The target is a bacterial cupin type-2 domain-containing protein.

Target sequence: MHILNILKESLKPAGRQNYKGGVLELAEKFGAKNLGFHVETLDPKNFSCPYHYHEKEEELFLVLEGEAIVRKNNEFRKVGPGDIIFYEVGSTSAHNMYNHTDLPFKILCVSNNSDTDVCHYPDSNKINQSGKVTQNGVAVEYFHDEEDPAKYWPAHALRGEV

Starting minibinder sequence: MTEEELAERGRRILAAWDRAFRGEAEPTPEAAEYLEYKRTQMPIREARRLLRSDPAEFIRHRLAR

Here is the predicted structure of the unmutated complex.
Amino acid sequence: MHILNILKESLKPAGRQNYKGGVLELAEKFGAKNLGFHVETLDPKNFSCPYHYHEKEEELFLVLEGEAIVRKNNEFRKVGPGDIIFYEVGSTSAHNMYNHTDLPFKILCVSNNSDTDVCHYPDSNKINQSGKVTQNGVAVEYFHDEEDPAKYWPAHALRGEV
Amino acid sequence: MTEEELAERGRRILAAWDRAFRGEAEPTPEAAEYLEYKRTQMPIREARRLLRSDPAEFIRHRLAR
């Protein structure tokens, strides 16, 4: 069955300290070949992911609920329900999000999957190729130097003053 | 374990994860253990990418810990 009402689904708790929320994996559930898509929530005062950009995967987010601060190309903006955020490939589209509020933030995320994509993490100088993460050529854990991502954000943005 | 034995074990875990994500089966005890291990170390999407690209390395990382 390839019809599902995301408003009625429960999200599974996921993430680590500073990256906590819920996730509903959809692409895998439907056996998608080329599209990645899922719904996620960010808990209050938590980040979506490390600041990153892709060489081949475009991303599109649709805000379903709540508000958050998006960092893209080191510019900060507040987003809320109905907003579409498009992330082109390349270094000028490095991005992540922070839920600066006391309420859940919920998004639908879509991407074009590529087995040959390379993901870059400019804050920590890391590269992820096929799940293998390196920093300056040395294998490191995925969250290395990004365990507390707030250190890469100006304080005013963490407060939502954008 | 040989490289091929590590790789085959990793491929079995990936297949079990994928069946579980599709709702076709409960994860095997081994697949569930690896899921719990990986949940704090990287996003599961990225863990699945590693399992696909280098299943032996995925298993080796767990065994070294």

All structures and outcomes here are computed rather than measured, so any statement about binding is a prediction drawn from a modelled interface.

## Candidate 1: T40F and E46Q

The pair scores about level with the starting design, which remains the reference, the best binder so far. In helix 2, F40 trades threonine's backbone hydrogen bond with target R16 for packing against target P13, A14 and G15. In helix 3, Q46 keeps glutamate's hydrogen bond to target N128, so that bond needs no charge. Binder R39 gains contacts with target K12 and E25, and binder I44 with E25, without net benefit.

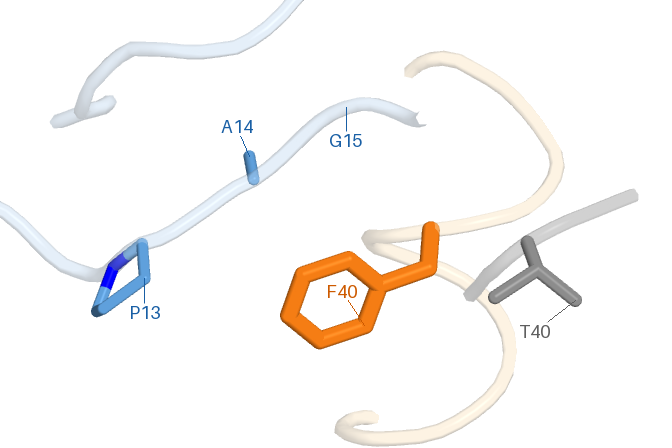
T40F beside target P13, A14 and G15, with the old side chain gray, the new one orange and target residues blue. Here and below, any dashes link polar atoms that lie close in one sampled model; the text goes by what most predictions agree on, which may be fewer bonds.

## Candidate 2: P43A and R49E

This candidate scores far below the reference and cannot be placed reliably on the target. Binder P43, in the loop before helix 3, normally rests against target Y142, while R49 in that helix pairs with target E57 and lies against S130. Alanine loosens the loop and glutamate puts like charge where a salt bridge was; either could be responsible.

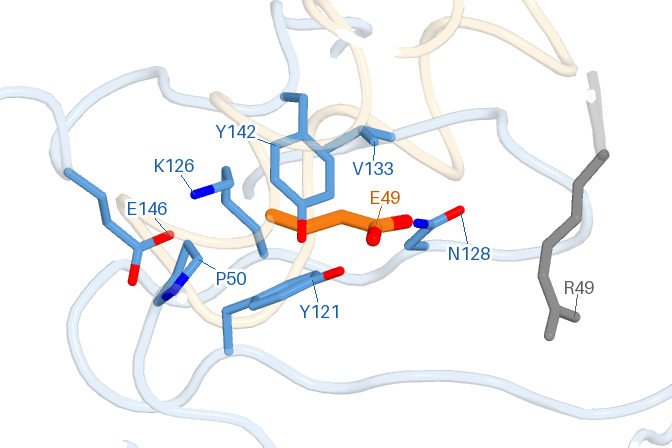
R49E laid onto the earlier pose, with target residues including Y121, K126 and N128.

## Candidate 3: R45Q and R48K

The result falls below the reference, with an uncertain binding position. In the reference, binder R45 forms a salt bridge with target E57 and hydrogen bonds to S111 and N113; its helix 3 neighbour R48 lies against target E28 and pairs with its charge. Glutamine is neutral, and lysine lacks arginine's broad bonding group, so both pairings may suffer.

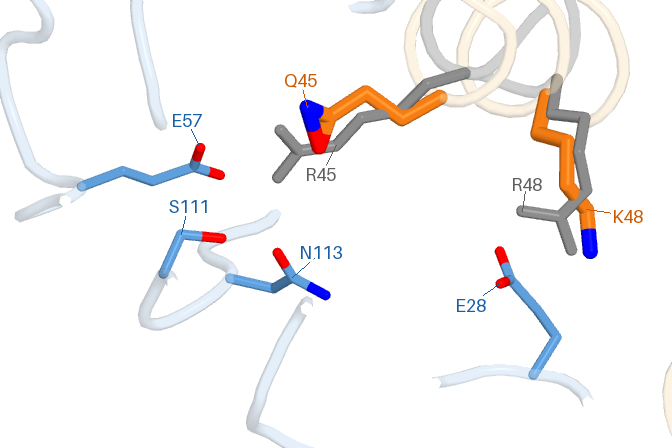
R45Q and R48K with target E28, E57, S111 and N113.

## Candidate 4: Q41G and P43S

These swaps score far below the reference, and the model settles on no dependable complex. Binder Q41, at the end of helix 2, only grazes target E141, Y142 and F143. Glycine there and serine in place of P43 plausibly make the turn too flexible, besides removing the proline ring from target Y142.

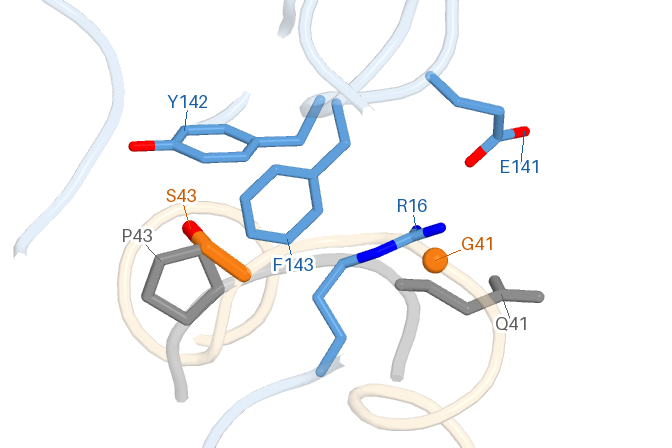
Q41G and P43S laid onto the earlier pose, near target R16, E141, Y142 and F143.

## Candidate 5: P29E and M42P

Here the score is far below the reference, and the placement is unreliable. Binder P29 in helix 2 has no lasting target contact, whereas loop residue M42 lies against target Y142. Proline at 42 removes a long nonpolar side chain and restricts the backbone, making it the likelier cause, though neither swap is tested alone.

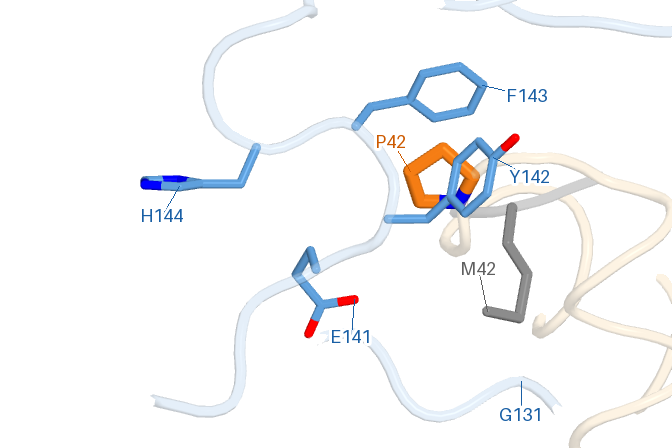
M42P laid onto the earlier pose, near target E141, Y142 and F143.

## Candidate 6: R45Q and S53P

The combination lands far below the reference, without a trustworthy docking position. Glutamine again removes the charge that pairs with target E57. Binder S53, late in helix 3, normally hydrogen bonds to the backbone of target S130; proline has no donor for that bond and may distort the helix.

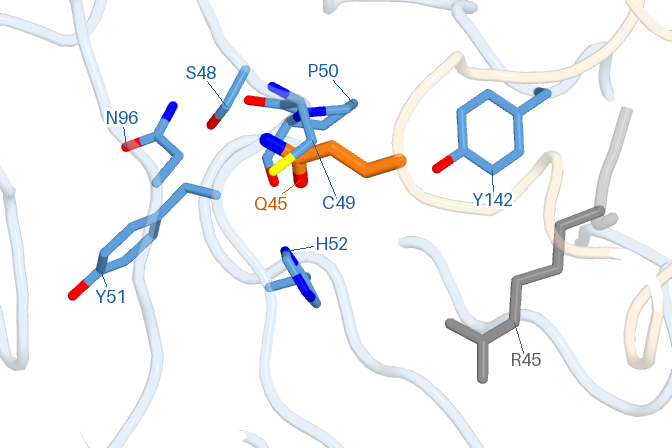
R45Q laid onto the earlier pose, with target residues including P50, Y51 and H52.

## Candidate 7: R39L and P43E

This pair scores far below the reference and yields no well-defined complex. Binder R39 in helix 2 only brushes target P13 and G15, so leucine has little direct contact to lose. Glutamate at 43 replaces the rigid ring against target Y142 with a flexible, charged chain, the more probable problem.

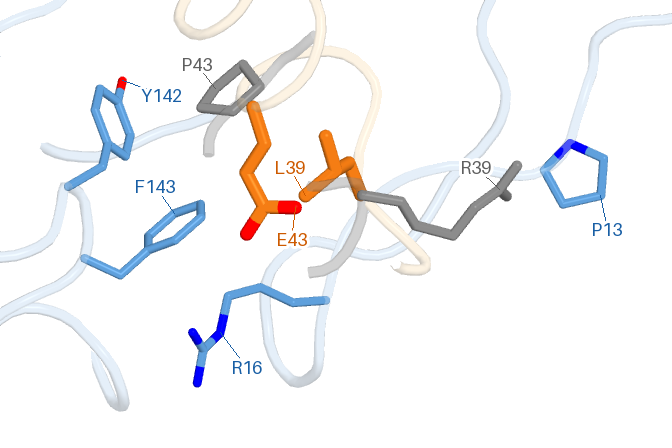
P43E and R39L laid onto the earlier pose, near target P13, R16, Y142 and F143.

## Candidate 8: Q41E and E46T

The candidate scores above the reference and replaces it, so both swaps carry forward. Binder T46 preserves the hydrogen bond to target N128 and adds packing against G131, where a compact, branched side chain may fit well. Binder E41 turns a glancing contact into a like-charge approach to target E141, ordinarily unfavorable. Threonine offers the clearer explanation, but the effects are not separated.

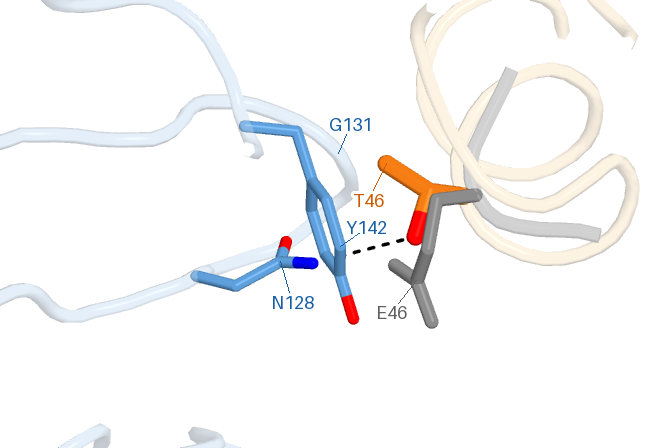
E46T with target N128, G131 and Y142.

## Candidate 9: P43L and L50N

The score drops far below the new reference, and the binder's position becomes uncertain. Leucine at 43 is nonpolar but cannot constrain the loop at target Y142 as proline does. In helix 3, binder L50 normally covers target G131 and K132, a job that polar asparagine probably does less well.

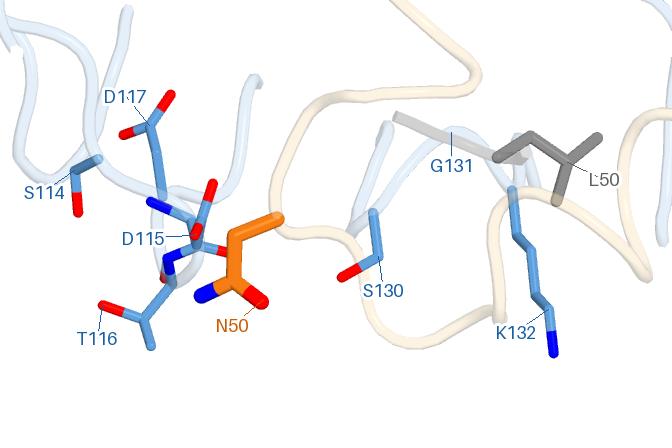
L50N laid onto the earlier pose, with target residues including S130, G131 and K132.

## Candidate 10: F21Y and R49H

Together these score below the reference. In helix 1, binder F21 lies against target E25 and E28, but tyrosine keeps only the E25 contact. Binder H49 still meets target S130 but loses arginine's salt bridge to E57, as expected of a shorter, mostly neutral side chain. Either loss could weaken predicted binding.

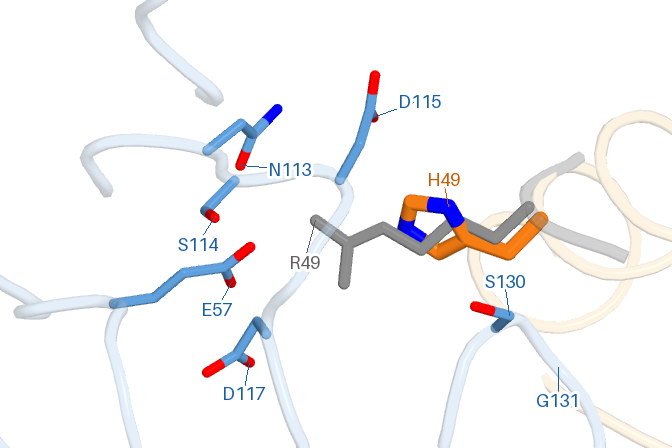
R49H with target residues including E57, N113 and S130.

## Candidate 11: A20Y and E41Y

This variant scores above the reference and takes its place, carrying both tyrosines forward. Binder A20 in helix 1 had no persistent contact, whereas Y20 reaches target K12 with a hydrogen bond. Binder Y41 only skims target E141, Y142 and F143, but removes the like-charge pairing. Binder T40 gains a backbone hydrogen bond to target R16, while R48 loses its packing against target E28. The added reach may help, though neither tyrosine is isolated.

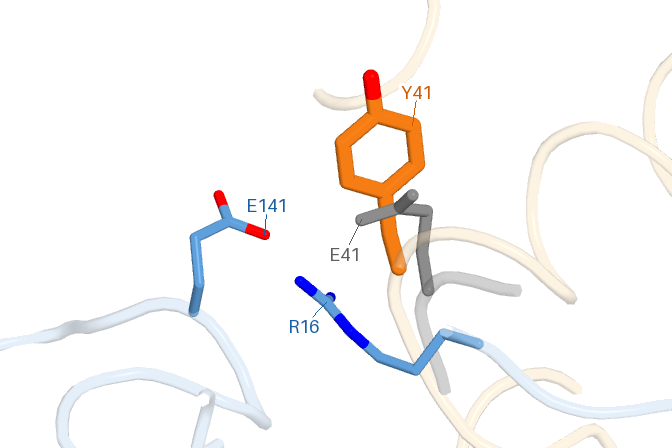
E41Y beside target R16 and E141.

## Candidate 12: R22W and Y41M

The outcome is a score far below the reference. In helix 1, binder R22 only grazed target E28 and K29; tryptophan packs against both and E25. Binder M41 stays as peripheral as tyrosine. Although binder Y20 and F21 gain packing, Y20 loses its hydrogen bond to target K12, and binder R45 loses its links to target E57 and N113. The bulky ring may shift the binder, exchanging specific polar bonds for less useful surface contact.

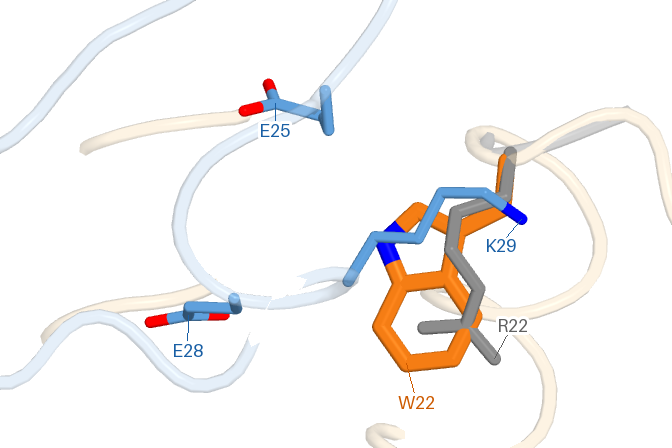
R22W with target E25, E28 and K29, the old binder laid onto the new pose.

## Candidate 13: R45L and D54M

These swaps place the design far below the reference, with no credible bound arrangement. Leucine cannot reproduce binder R45's bonds to target E57 and N113. Methionine, in the loop after helix 3, cannot form binder D54's salt bridge with target K132. Nonpolar chains appear to be poor substitutes in these charge pairs.

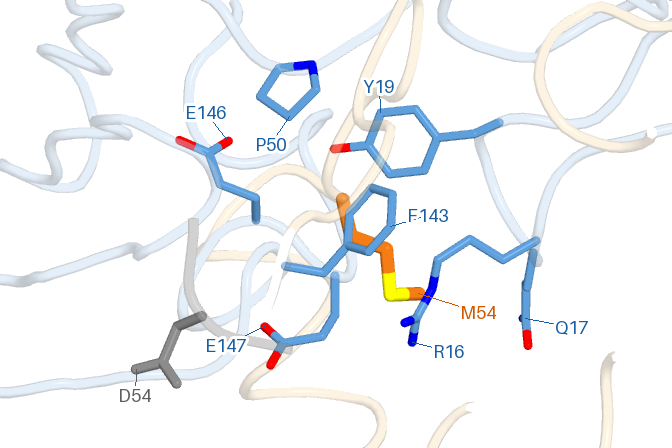
D54M laid onto the earlier pose, with target residues including R16, Y19 and F143.

## Candidate 14: S53T and H61R

The candidate scores far below the reference. Binder T53 keeps the hydrogen bond to target S130's backbone and adds packing there. In helix 4, R61 exchanges histidine's hydrogen bond and packing with target E141 for a salt bridge, and also bonds to the backbone of target V140. Binder R49 gains a hydrogen bond to target S114's backbone. These apparently favorable contacts do not explain the decline.

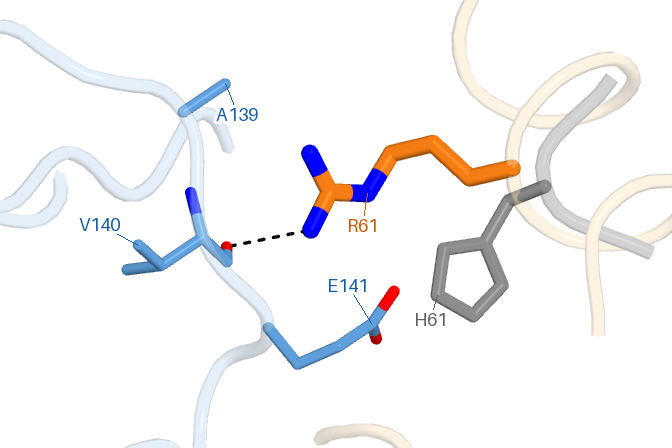
H61R with target A139, V140 and E141.

## Candidate 15: A25P and H61R

This pairing scores below the reference. Binder position 25, in the loop after helix 1, makes no consistent target contact as alanine or proline. This time binder R61 only brushes target V140 and E141, giving up histidine's hydrogen bond and packing. Arginine's salt bridge thus seems unreliable, and both candidates carrying it trail the reference.

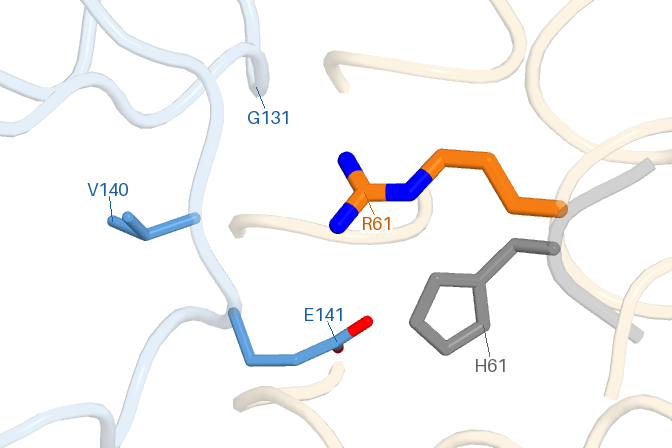
H61R with target G131, V140 and E141.

## Candidate 16: P43L and D54S

The design finishes far below the reference and lacks a dependable placement. Binder P43 lies against target Y142 and F143 in the reference, and D54 packs and pairs with target K132; serine cannot supply that charge. Every replacement of P43 has accompanied a large fall, suggesting that its ring matters, although another swap is always present.

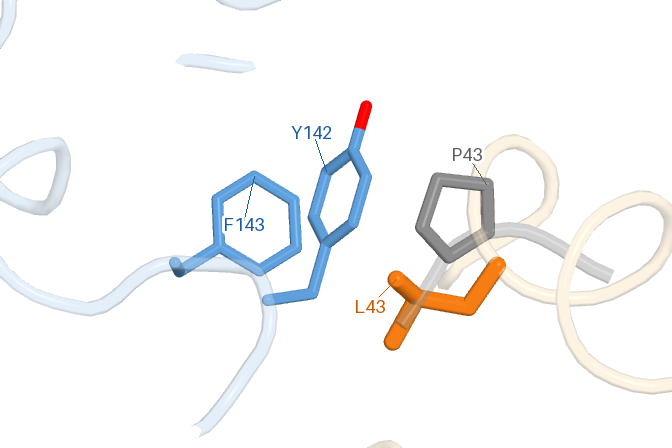
P43L beside target Y142 and F143.

## Candidate 17: K38F and Y41E

The pair scores above the reference and is carried forward as the new one. Binder position 38 in helix 2 has no stable target contact before or after, and E41 restores the like-charge approach to target E141. Binder T40 now packs against target R16 instead of hydrogen bonding, and H61 loses its packing against target E141. The contacts do not account for the gain. Phenylalanine might stabilize the binder itself, and glutamate at 41 is evidently tolerated.

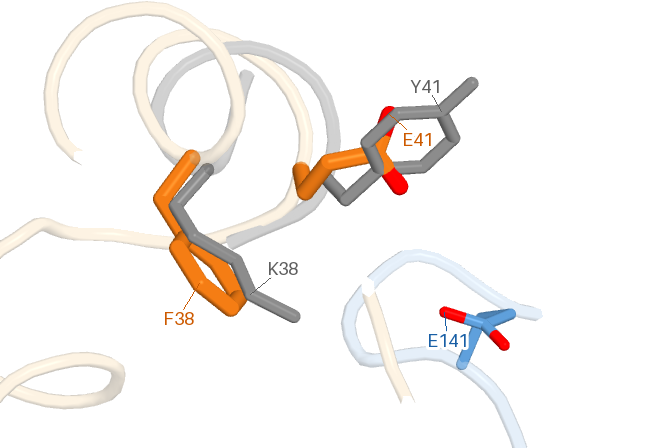
Y41E and K38F with target E141.

## Candidate 18: A25P and R62Y

This variant scores below the reference. Neither binder position 25 nor position 62 in helix 4 holds a target contact, before or after, yet the interface shifts. Binder R39 gains packing with target K12 and a salt bridge to E25, and binder E41 pairs with target R16. Lost are binder T40's packing against target R16, R48's salt bridge to target E28 and H61's hydrogen bond to target E141. Those losses may outweigh the gains.

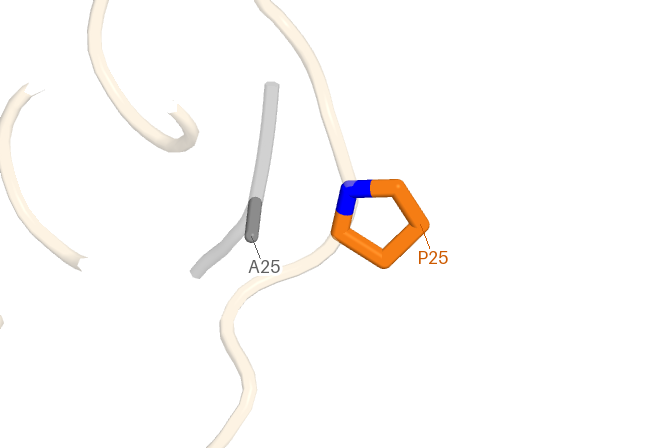
A25P, with no target residue close enough to draw.

## Candidate 19: L35I and I59L

The two swaps score far below the reference. These binder positions, in helices 2 and 4, have no sustained target contact with either side chain, and the only interface loss is binder T40's packing against target R16. That hardly explains so large a fall; altered side-chain branching may disturb packing between the binder's helices.

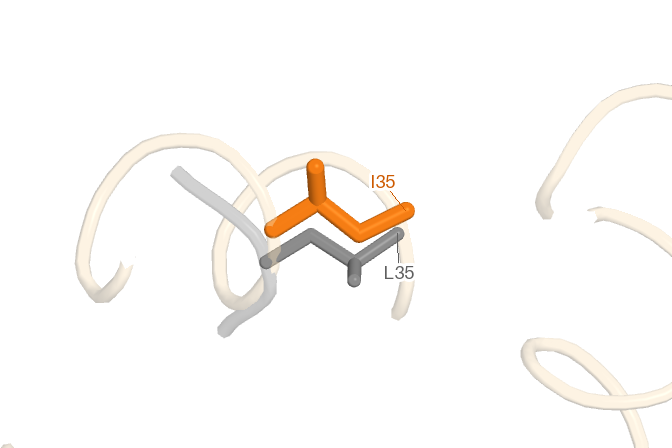
L35I, with no target residue close enough to draw.

## Final design

Candidate 17 is the best overall. It carries A20Y, K38F, Q41E and E46T, scores far above the starting design and has a confidently predicted interface.

Final sequence: MTEEELAERGRRILAAWDRYFRGEAEPTPEAAEYLEYFRTEMPIRTARRLLRSDPAEFIRHRLAR

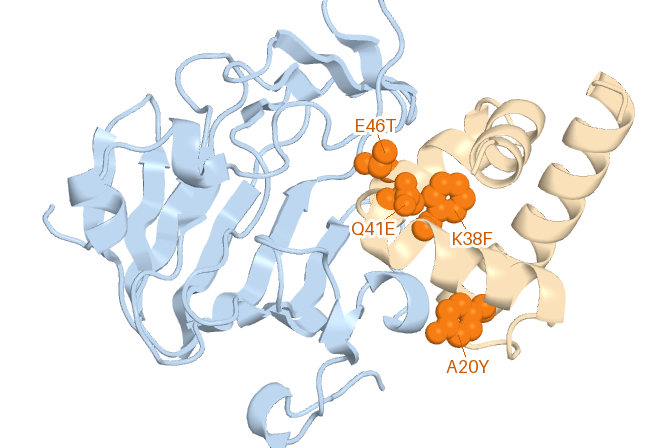
The final complex, with the target pale blue, the binder pale orange and side chains that differ from the start as orange spheres.

## What the target asks of a binder

Because swaps come in pairs, single-position preferences are inferences. The predictions favor an arginine-rich helix 3, with binder R45 and R49 paired to target E57, R45 also bonded to target N113, and R48 paired to target E28. Along the same helix, they favor a compact polar T46 at target N128 and G131, a nonpolar L50 over G131 and K132, and a small S53 at the backbone of S130. An acidic binder D54 then meets target K132.

In the preceding loop, the models favor nonpolar M42 and rigid P43 against target Y142. At the edges, they favor binder Y20 reaching target K12, aromatic F21 against target E28, T40 beside target R16 and histidine at 61 bonded to target E141. Binder position 41 accepts glutamate or tyrosine, and F38 belongs to the best design without a lasting target contact.

The predictions argue against neutralizing or reversing the salt-bridging residues, replacing P43, or introducing proline at 25, 42 or 53, tryptophan at 22 or arginine at 61. They also disfavor exchanging L35 and I59 together, even though both lack steady target contact. Extra contacts alone do not assure better predicted binding, especially when established polar bonds are lost.